The target is a DUF4440 domain-containing protein from Xanthomonadales: MTTRAEILELERAFWQAMVDQQPTKAAALLPEKASMVSMYGVHHFSPAEYVAMAEQGTARVTGFSFSDEEVFFPIDDVAILTYKVRQNFEVDGKPQEMICFDSTTWAKRDGKWLAAAHTETPAQQGKPA

The starting binder is a 121-residue nanobody: QVQLVESGGGLVQAGGSLRLSCAASGFLFSYADTRWYRQAPGKEREWVAAIPLGSPKTYYADSVKGRFTISRDNAKNTVYLQMNSLKPEDTAVYYCNVVLKIGRGLSADYWGQGTQVTVSA

A model of the two together, with the target as the first chain:
């Protein structure tokens, strides 16, 4: 039986692979076709395409912290995870911080959970609630 | 489609001022890490100034600190470089650059075409 904690561990493993600059480890959690949706558009990629894109990028994630995590299973082999993330990253060695609202759809295939779809939306900057 | 268009370059006497503009389409500067670079003839492109994603902080190369100011106008979706007390060694093509944080550990760089600044003695 897959639990909330196991889905969160997989999501943290993806983020930790980004922090560790190991895009091949992150890509191992992707199906043959995965998606990323953000304010900059829709991106589809294979694991190999993900690695190539990640290796060319200049922004590097350096840390992350989740909050407000929710997991539910609309059917047994699909998990929907939503959370708020405080992420640290660098551009040209200059550190920055960003708060986003994220979701990941995890789908199980042949006994293995894969991150099929991800969305990320920046939170409103600079204003307290 | 992401596009950056620089303008405001030209010929100016030493001690003068110019204001460069970088207008964007296809994204919002309030969500982009934006930088100015310059390249003089026969030299490598060098960083000049930065205004990071979502931050009021600005950063400058030592050679321009106190003379140049980078700013962002979110209503016009435009980034500026105000250049004061210009010197002949500031002569270069100036480029606007953005890094867009796509997510999931992915990012993309975009560059404008450049605008020529020439400072005469």
């Amino acid at each position: 039986m897959t639990t909330r904690a196991e889905i969160l561990e997989l999501e943290r493993a993806f983020w930790q692979a980004m922090v560790d600059q190991q895009p091949t480890k992150a890509a191992a959690l992707l199906p043959e076709k995965a998606s990323m949706v953000s304010m900059y558009g829709v991106h589809h990629f294979s694991p190999a395409e993900y690695v190539a894109m990640a290796e060319q990028g200049t922004a590097r994630v350096t840390g992350f912290s989740f909050s407000d995590e929710e997991v539910f299973f609309p059917i047994d082999d699909v998990a929907i995870l939503t959370y708020k993330v405080r992420q640290n990253f660098e551009v040209d060695g200059k550190p920055q911080e960003m708060i986003c609202f994220d979701s990941t759809t995890w789908a199980k295939r042949d006994g293995k959970w894969l991150a099929a779809a991800h969305t990320e939306t920046p939170a409103q900057q600079g204003k307290p609630a | 489609q992401v596009q950056l268009v620089e303008s405001g370059g030209g010929l100016v006497q030493a001690g003068g001022s110019l204001r460069l503009s970088c207008a964007a389409s296809g994204f919002l500067f309030s969500y982009a890490d934006t930088r100015w670079y310059r390249q003089a003839p026969g030299k490598e492109r060098e960083w000049v100034a930065a205004i990071p994603l979502g931050s009021p902080k600005t950063y400058y190369a030592d050679s321009v600190k106190g003379r140049f100011t980078i700013s962002r106008d979110n209503a016009k979706n435009t980034v500026y470089l105000q250049m004061n007390s210009l010197k002949p060694e500031d002569t270069a093509v100036y480029y606007c650059n953005v890094v867009l944080k796509i997510g999931r550990g992915l990012s993309a760089d975009y560059w404008g075409q450049g605008t020529q600044v020439t400072v005469s003695a």

The site has two main parts. The nanobody's CDR3 loop reaches into a largely hydrophobic area around target Phe14, Met36, Tyr50 and His118, and also meets the target loops carrying Tyr40 and Thr58. CDR1, CDR2 and some framework residues face a stretch of the target running from Gln87 to Met98.

All structures and binding outcomes here are computational estimates, and none has been measured. Residues are numbered sequentially along each chain, with no antibody numbering scheme.

## Round 1: Position 33

What is the verdict on Asp33 to Val: tighter, looser or the same binding?

Prediction: Tighter. In CDR1, Asp33 rests against target Val91 and hydrogen-bonds to Gln96. Valine gives up that bond but nestles against both residues and target Phe89. Nearby contacts shift too, but the likely gain comes from putting a nonpolar side chain where a charge sat beside a greasy patch. Val33 is carried forward.

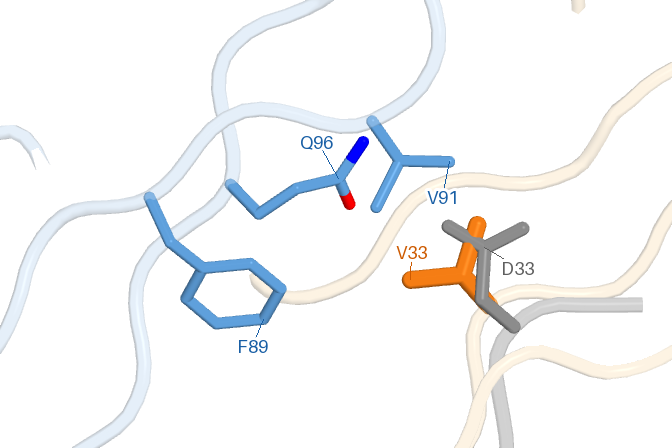
Asp33 to Val, with the old side chain in gray, the new one in orange, and target Phe89, Val91 and Gln96 in blue. Each close-up shows one of several predicted models, with close polar atoms joined by dashes; the discussion ignores those that don't recur across predictions.

## Round 2: Positions 31, 101, 104 and 105

Is binding better after Tyr31 to Arg, Lys101 to Arg, Arg104 to Met and Gly105 to Tyr?

Prediction: No, it is far worse. Binder Tyr31 lies against target Met39 and Pro122, which arginine only grazes. In CDR3, Arg101 keeps the lysine's contacts, Met104 loses a salt bridge to target Glu11, and Tyr105 adds a ring against target Phe14 and Trp15. Lost packing at 31 or new bulk at 105 could be responsible, but neither is tested alone.

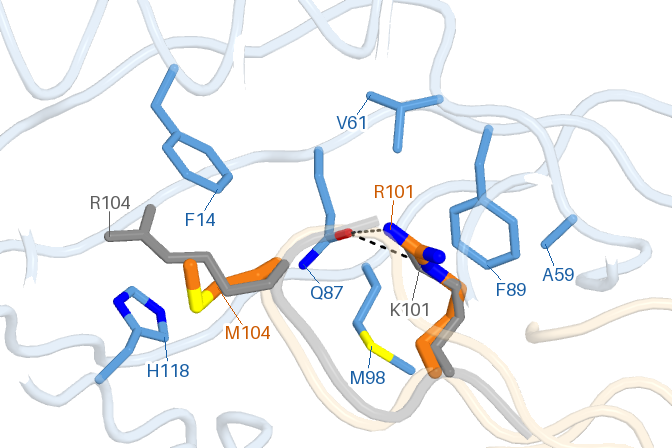
Arg104 to Met and Lys101 to Arg, with target Phe14, Gln87, Phe89, Met98 and His118.

## Round 3: Position 52

Can I order Pro52 to Asn without worrying about losing binding?

Prediction: Yes, binding should improve. The CDR2 proline only brushes target Pro95 and Gln96. Asparagine's amide hydrogen-bonds to the backbone of the first and also to Gln96, probably anchoring the loop to this strand in a way proline's ring cannot. Asn52 joins the running best.

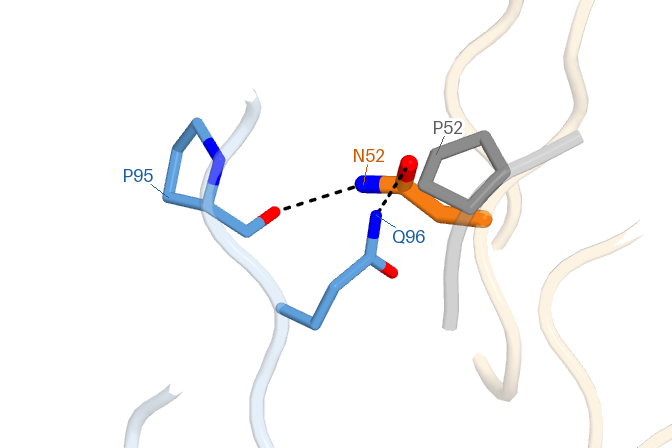
Pro52 to Asn beside target Pro95 and Gln96.

## Round 4: Positions 30, 35, 103 and 109

Would Ser30 to Ala, Arg35 to Lys, Gly103 to Arg and Asp109 to Ser make the nanobody bind any differently from the running best?

Prediction: Yes, much more weakly. Lys35 keeps the salt bridge to target Asp92 but loses arginine's packing against Val91, and Ser109 drops a hydrogen bond to target Thr58. Arg103 reaches target His43 and Met53, while binder Ile102 loses touch with that histidine. Position 30 stays marginal. The cost may be spread over several replacements.

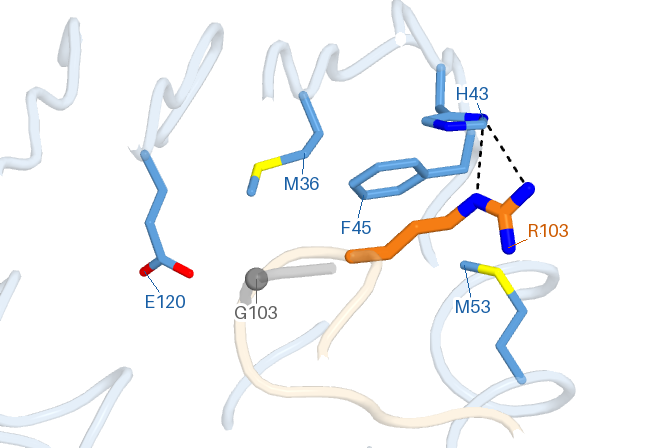
Gly103 to Arg among target Met36, His43, Phe45, Met53 and Glu120.

## Round 5: Position 104

Does the Arg104 to Leu variant lose affinity for the target?

Prediction: No, affinity is about the same. Leucine gives up the salt bridge to target Glu11 and hydrogen bonds to target Thr104 and His118. It still sits against Phe14, Met36 and His118, adds Phe45, and keeps the backbone hydrogen bond to target Tyr50. The charge appears dispensable, but with no gain, Arg104 stays in the running best.

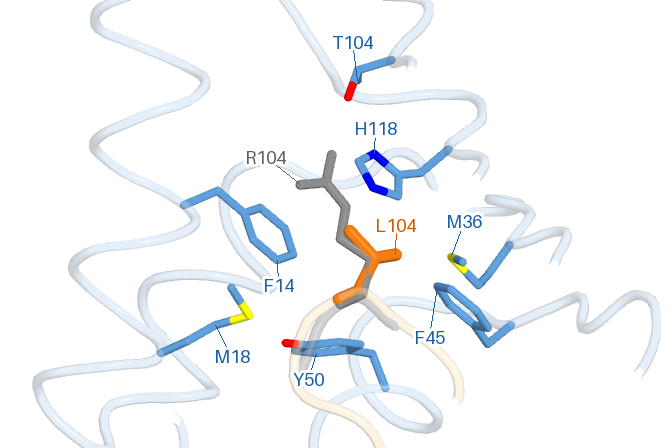
Arg104 to Leu among target Phe14, Met36, Phe45, Tyr50 and His118.

## Round 6: Position 53

With Leu53 to Ala, is binding tightened or loosened?

Prediction: Loosened, by the look of it. This CDR2 residue keeps its backbone hydrogen bond to target Gln96 but no longer reaches Phe89. A lone methyl group probably covers too little of the hydrophobic surface, and the replacement is dropped.

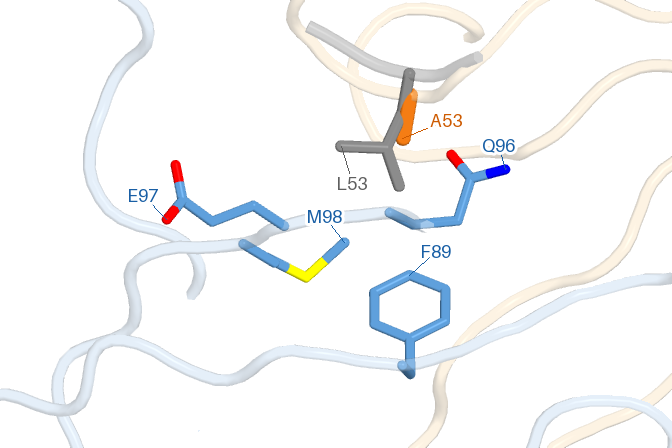
Leu53 to Ala near target Phe89, Gln96, Glu97 and Met98.

## Round 7: Positions 53, 102, 104 and 107

Tighter, looser or the same with Leu53 to Val, Ile102 to Leu, Arg104 to Leu and Ser107 to Asp?

Prediction: Tighter. Val53 trades target Phe89 for Met98 and keeps its backbone bond to Gln96, while Leu102 meets target Tyr40 in place of His43. Asp107 preserves serine's hydrogen bonds to the backbone of target Thr58 and Ala59 and extends its packing to Gly57 and Thr58. A carboxylate suits backbone NH groups, which may help.

Leu104 is neutral alone, so the gain probably involves the other three, though none can be singled out. All four are carried forward.

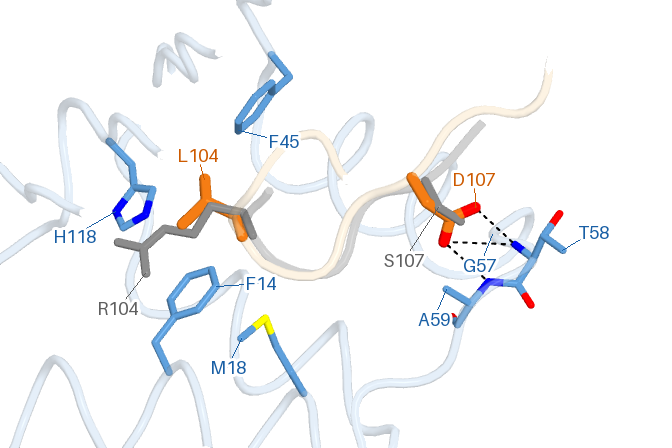
Arg104 to Leu and Ser107 to Asp, with target Phe14, Phe45, Gly57, Thr58 and Ala59.

## Round 8: Position 30

Is binding better after Ser30 to Glu, or not?

Prediction: Not better, just about unchanged. Ser30 in CDR1 has no steady partner, and glutamate only skims target Gln125. Binder Leu28 picks up target Met39, to no evident benefit. Position 30 seems too peripheral to matter much, and serine stays.

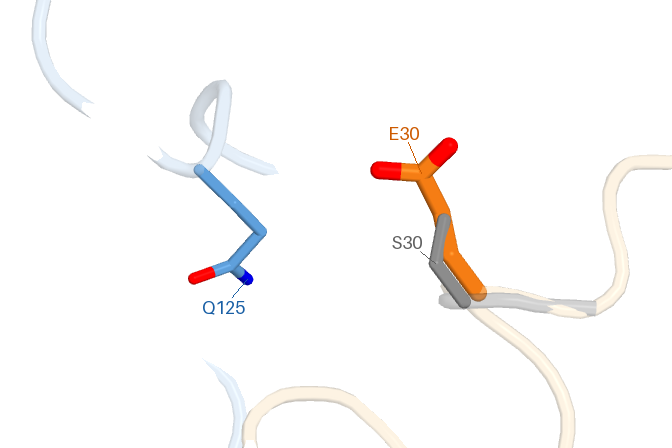
Ser30 to Glu near target Gln125.

## Round 9: Position 107

Can I order Asp107 to Pro without putting binding at risk?

Prediction: No, binding likely drops sharply. Proline still touches target Gly57 and Ala59, but loses the hydrogen bonds to the backbone of Thr58 and Ala59. Serine and aspartate both make them, which suggests they are an important anchor. Binder Asp109 regains a bond to target Thr58, apparently too little to compensate.

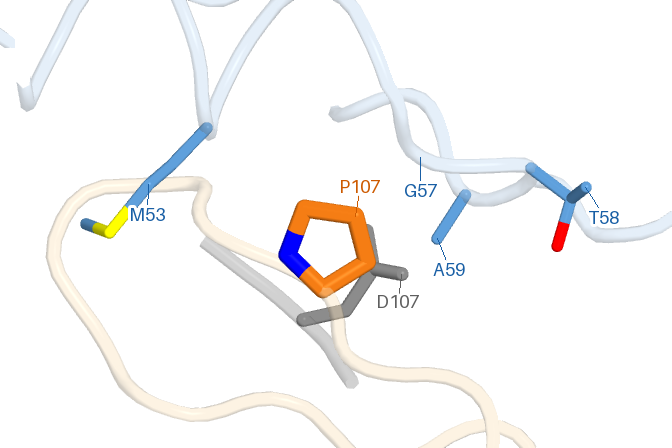
Asp107 to Pro beside target Met53, Gly57, Thr58 and Ala59.

## Round 10: Position 26

Would Gly26 to Tyr change how strongly the nanobody binds?

Prediction: No, essentially not. Glycine and tyrosine alike make only glancing contact with target Tyr40 from this end of CDR1. The large ring seems to find nothing to settle against, and it is not kept.

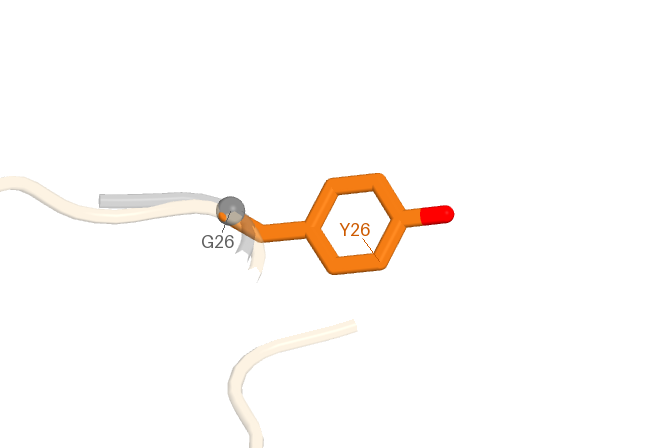
Gly26 to Tyr, with no target residue close enough to be drawn.

## Round 11: Position 105

Does the Gly105 to Pro variant lose affinity?

Prediction: Yes, a great deal. Glycine hardly touches the target, whereas proline presses against target Tyr50 and Ala54. Its neighbors rearrange, with binder Leu104 leaving target Phe14 for Trp15 and Met18. The contacts alone do not explain so large a loss. CDR3 may need glycine's small size or backbone freedom here, which would also fit the result with Tyr105 in round 2.

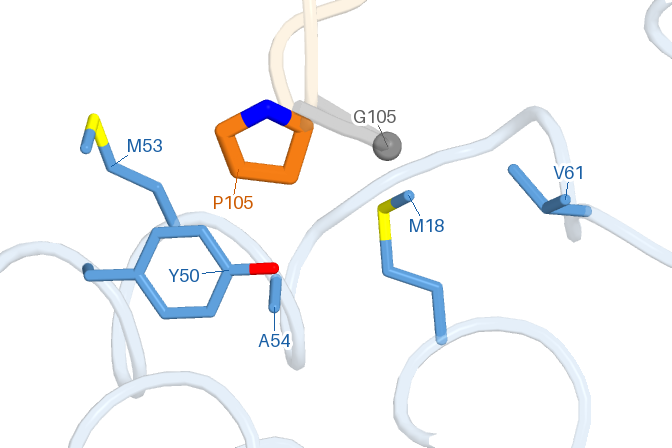
Gly105 to Pro among target Met18, Tyr50, Met53, Ala54 and Val61.

## Round 12: Position 53

Does Val53 to Gln tighten or loosen binding?

Prediction: It appears to loosen it greatly. Glutamine hydrogen-bonds to the backbone of target Glu97, but gives up valine's contact with Met98 and its backbone bond to Gln96. Binder Asn52 also loses its bond to target Pro95. Despite new hydrogen bonds elsewhere, the longer, polar side chain seems to unseat CDR2.

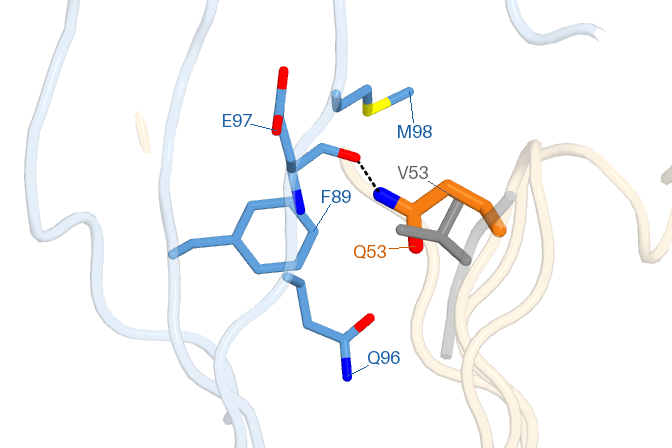
Val53 to Gln near target Phe89, Gln96, Glu97 and Met98.

## Round 13: Positions 27, 54, 100 and 104

What is the verdict on Phe27 to Glu, Gly54 to Leu, Leu100 to Ile and Leu104 to Met?

Prediction: Looser. Ile100 and Met104 reproduce their predecessors' contacts, and Leu54 gains target Glu97, Ile99 and Gln125. Glu27, however, loses the aromatic contact with target Tyr40. That is a plausible cause, though removing a glycine from CDR2 could matter too, and this round cannot separate them.

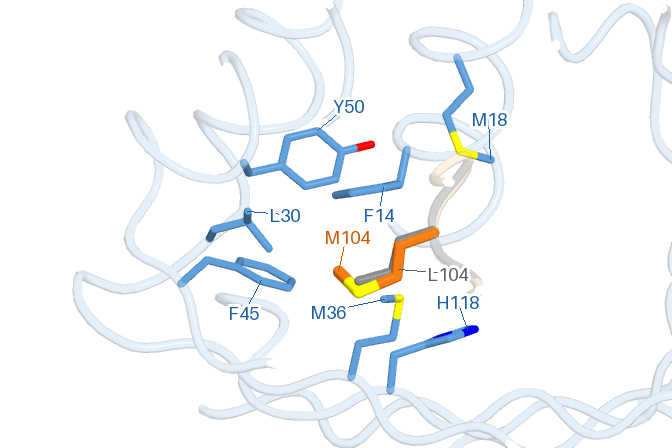
Leu104 to Met among target Phe14, Met36, Phe45, Tyr50 and His118.

## Round 14: Position 106

Is binding any better after Leu106 to Ile?

Prediction: No, it is much the same. Both isomers lie against target Tyr50, Met53 and Ala54, and isoleucine also reaches Met36. This surface appears to accept either hydrophobic shape from CDR3. The running best keeps leucine.

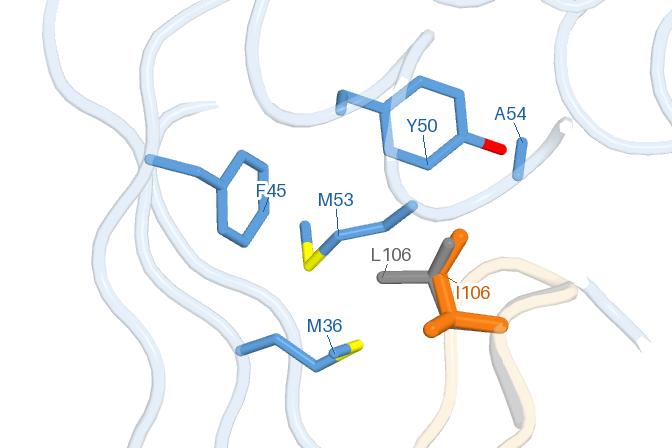
Leu106 to Ile with target Met36, Phe45, Tyr50, Met53 and Ala54.

## Round 15: Position 53

Can I order Val53 to Phe and expect to keep binding?

Prediction: No, binding likely falls steeply. The ring contacts target Phe89, Glu97 and Met98, but the backbone bond to Gln96 disappears, as does the bond from binder Asn52 to target Pro95. Glutamine costs the same two bonds. Hydrophobicity alone seems insufficient here, since the side chain must also let CDR2 sit close to the strand.

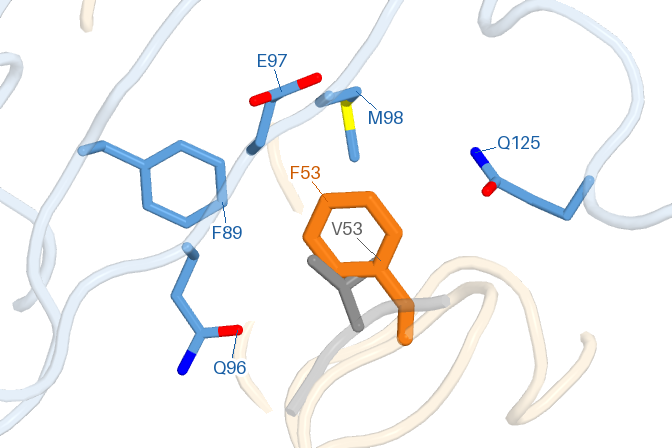
Val53 to Phe near target Phe89, Gln96, Glu97 and Met98.

## Round 16: Position 104

Would Leu104 to Gly bind any differently from the running best?

Prediction: No, essentially no differently. Glycine loses all of leucine's packing against target Phe14, Met36, Phe45 and His118, keeping only the backbone bond to Tyr50. Binder Leu106 picks up target Phe45, which may compensate a little. Every residue tried at 104 makes that backbone bond, so it may matter more than the side chain. Leucine stays.

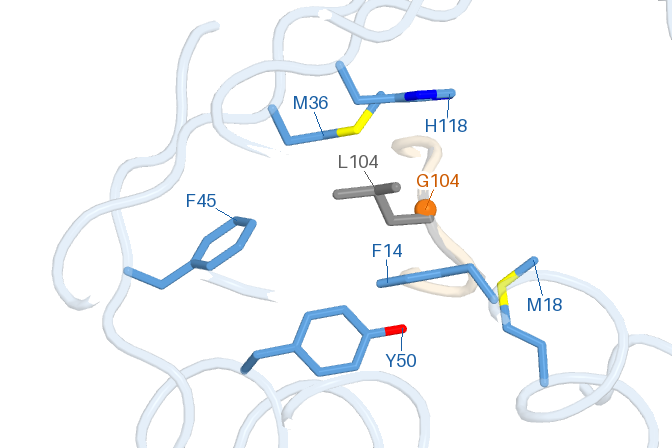
Leu104 to Gly among target Phe14, Met36, Phe45, Tyr50 and His118.

## The resulting design

The overall best is the design from round 7, predicted to bind far better than the start, with a confidently modelled interface. It carries Asp33 to Val, Pro52 to Asn, Leu53 to Val, Ile102 to Leu, Arg104 to Leu and Ser107 to Asp.

Its sequence is: QVQLVESGGGLVQAGGSLRLSCAASGFLFSYAVTRWYRQAPGKEREWVAAINVGSPKTYYADSVKGRFTISRDNAKNTVYLQMNSLKPEDTAVYYCNVVLKLGLGLDADYWGQGTQVTVSA

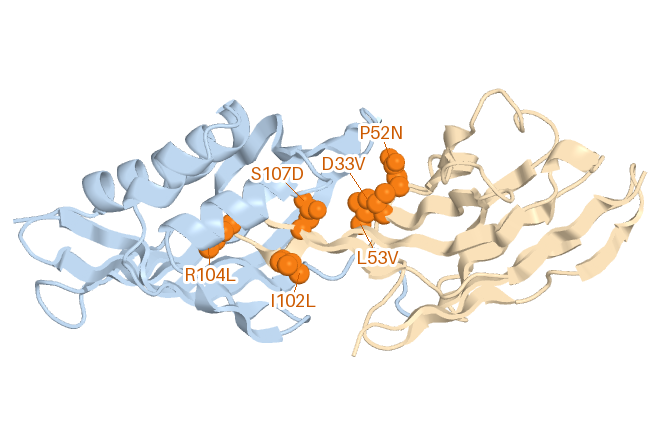
The final complex, with the target in pale blue, the binder in pale orange and the side chains that differ from the start as orange spheres.

## What this target wants

Along the target stretch from Phe89 to Met98, the predictions favor a small hydrophobic residue at binder position 33, a hydrogen-bonding asparagine at 52, and a medium aliphatic residue such as valine or leucine at 53. Alanine there seems too small, while glutamine and phenylalanine disrupt CDR2's hydrogen bonds.

In CDR3, they favor glycine at 105, leucine or isoleucine at 106, and a residue such as aspartate at 107 that can bond to the backbone of target Thr58 and Ala59. Proline is best avoided at both 105 and 107. Position 104 is surprisingly tolerant for a residue with so many contacts, and the replacements at peripheral positions 26 and 30 offer no predicted gain.

Less certainly, because the evidence comes from combined replacements, the predictions favor keeping binder Phe27 against target Tyr40, Tyr31 against target Met39 and Pro122, and Arg35 against target Val91 and Asp92. Overall, they reward side chains that fit while preserving hydrogen bonds involving either backbone, and give little for added bulk alone.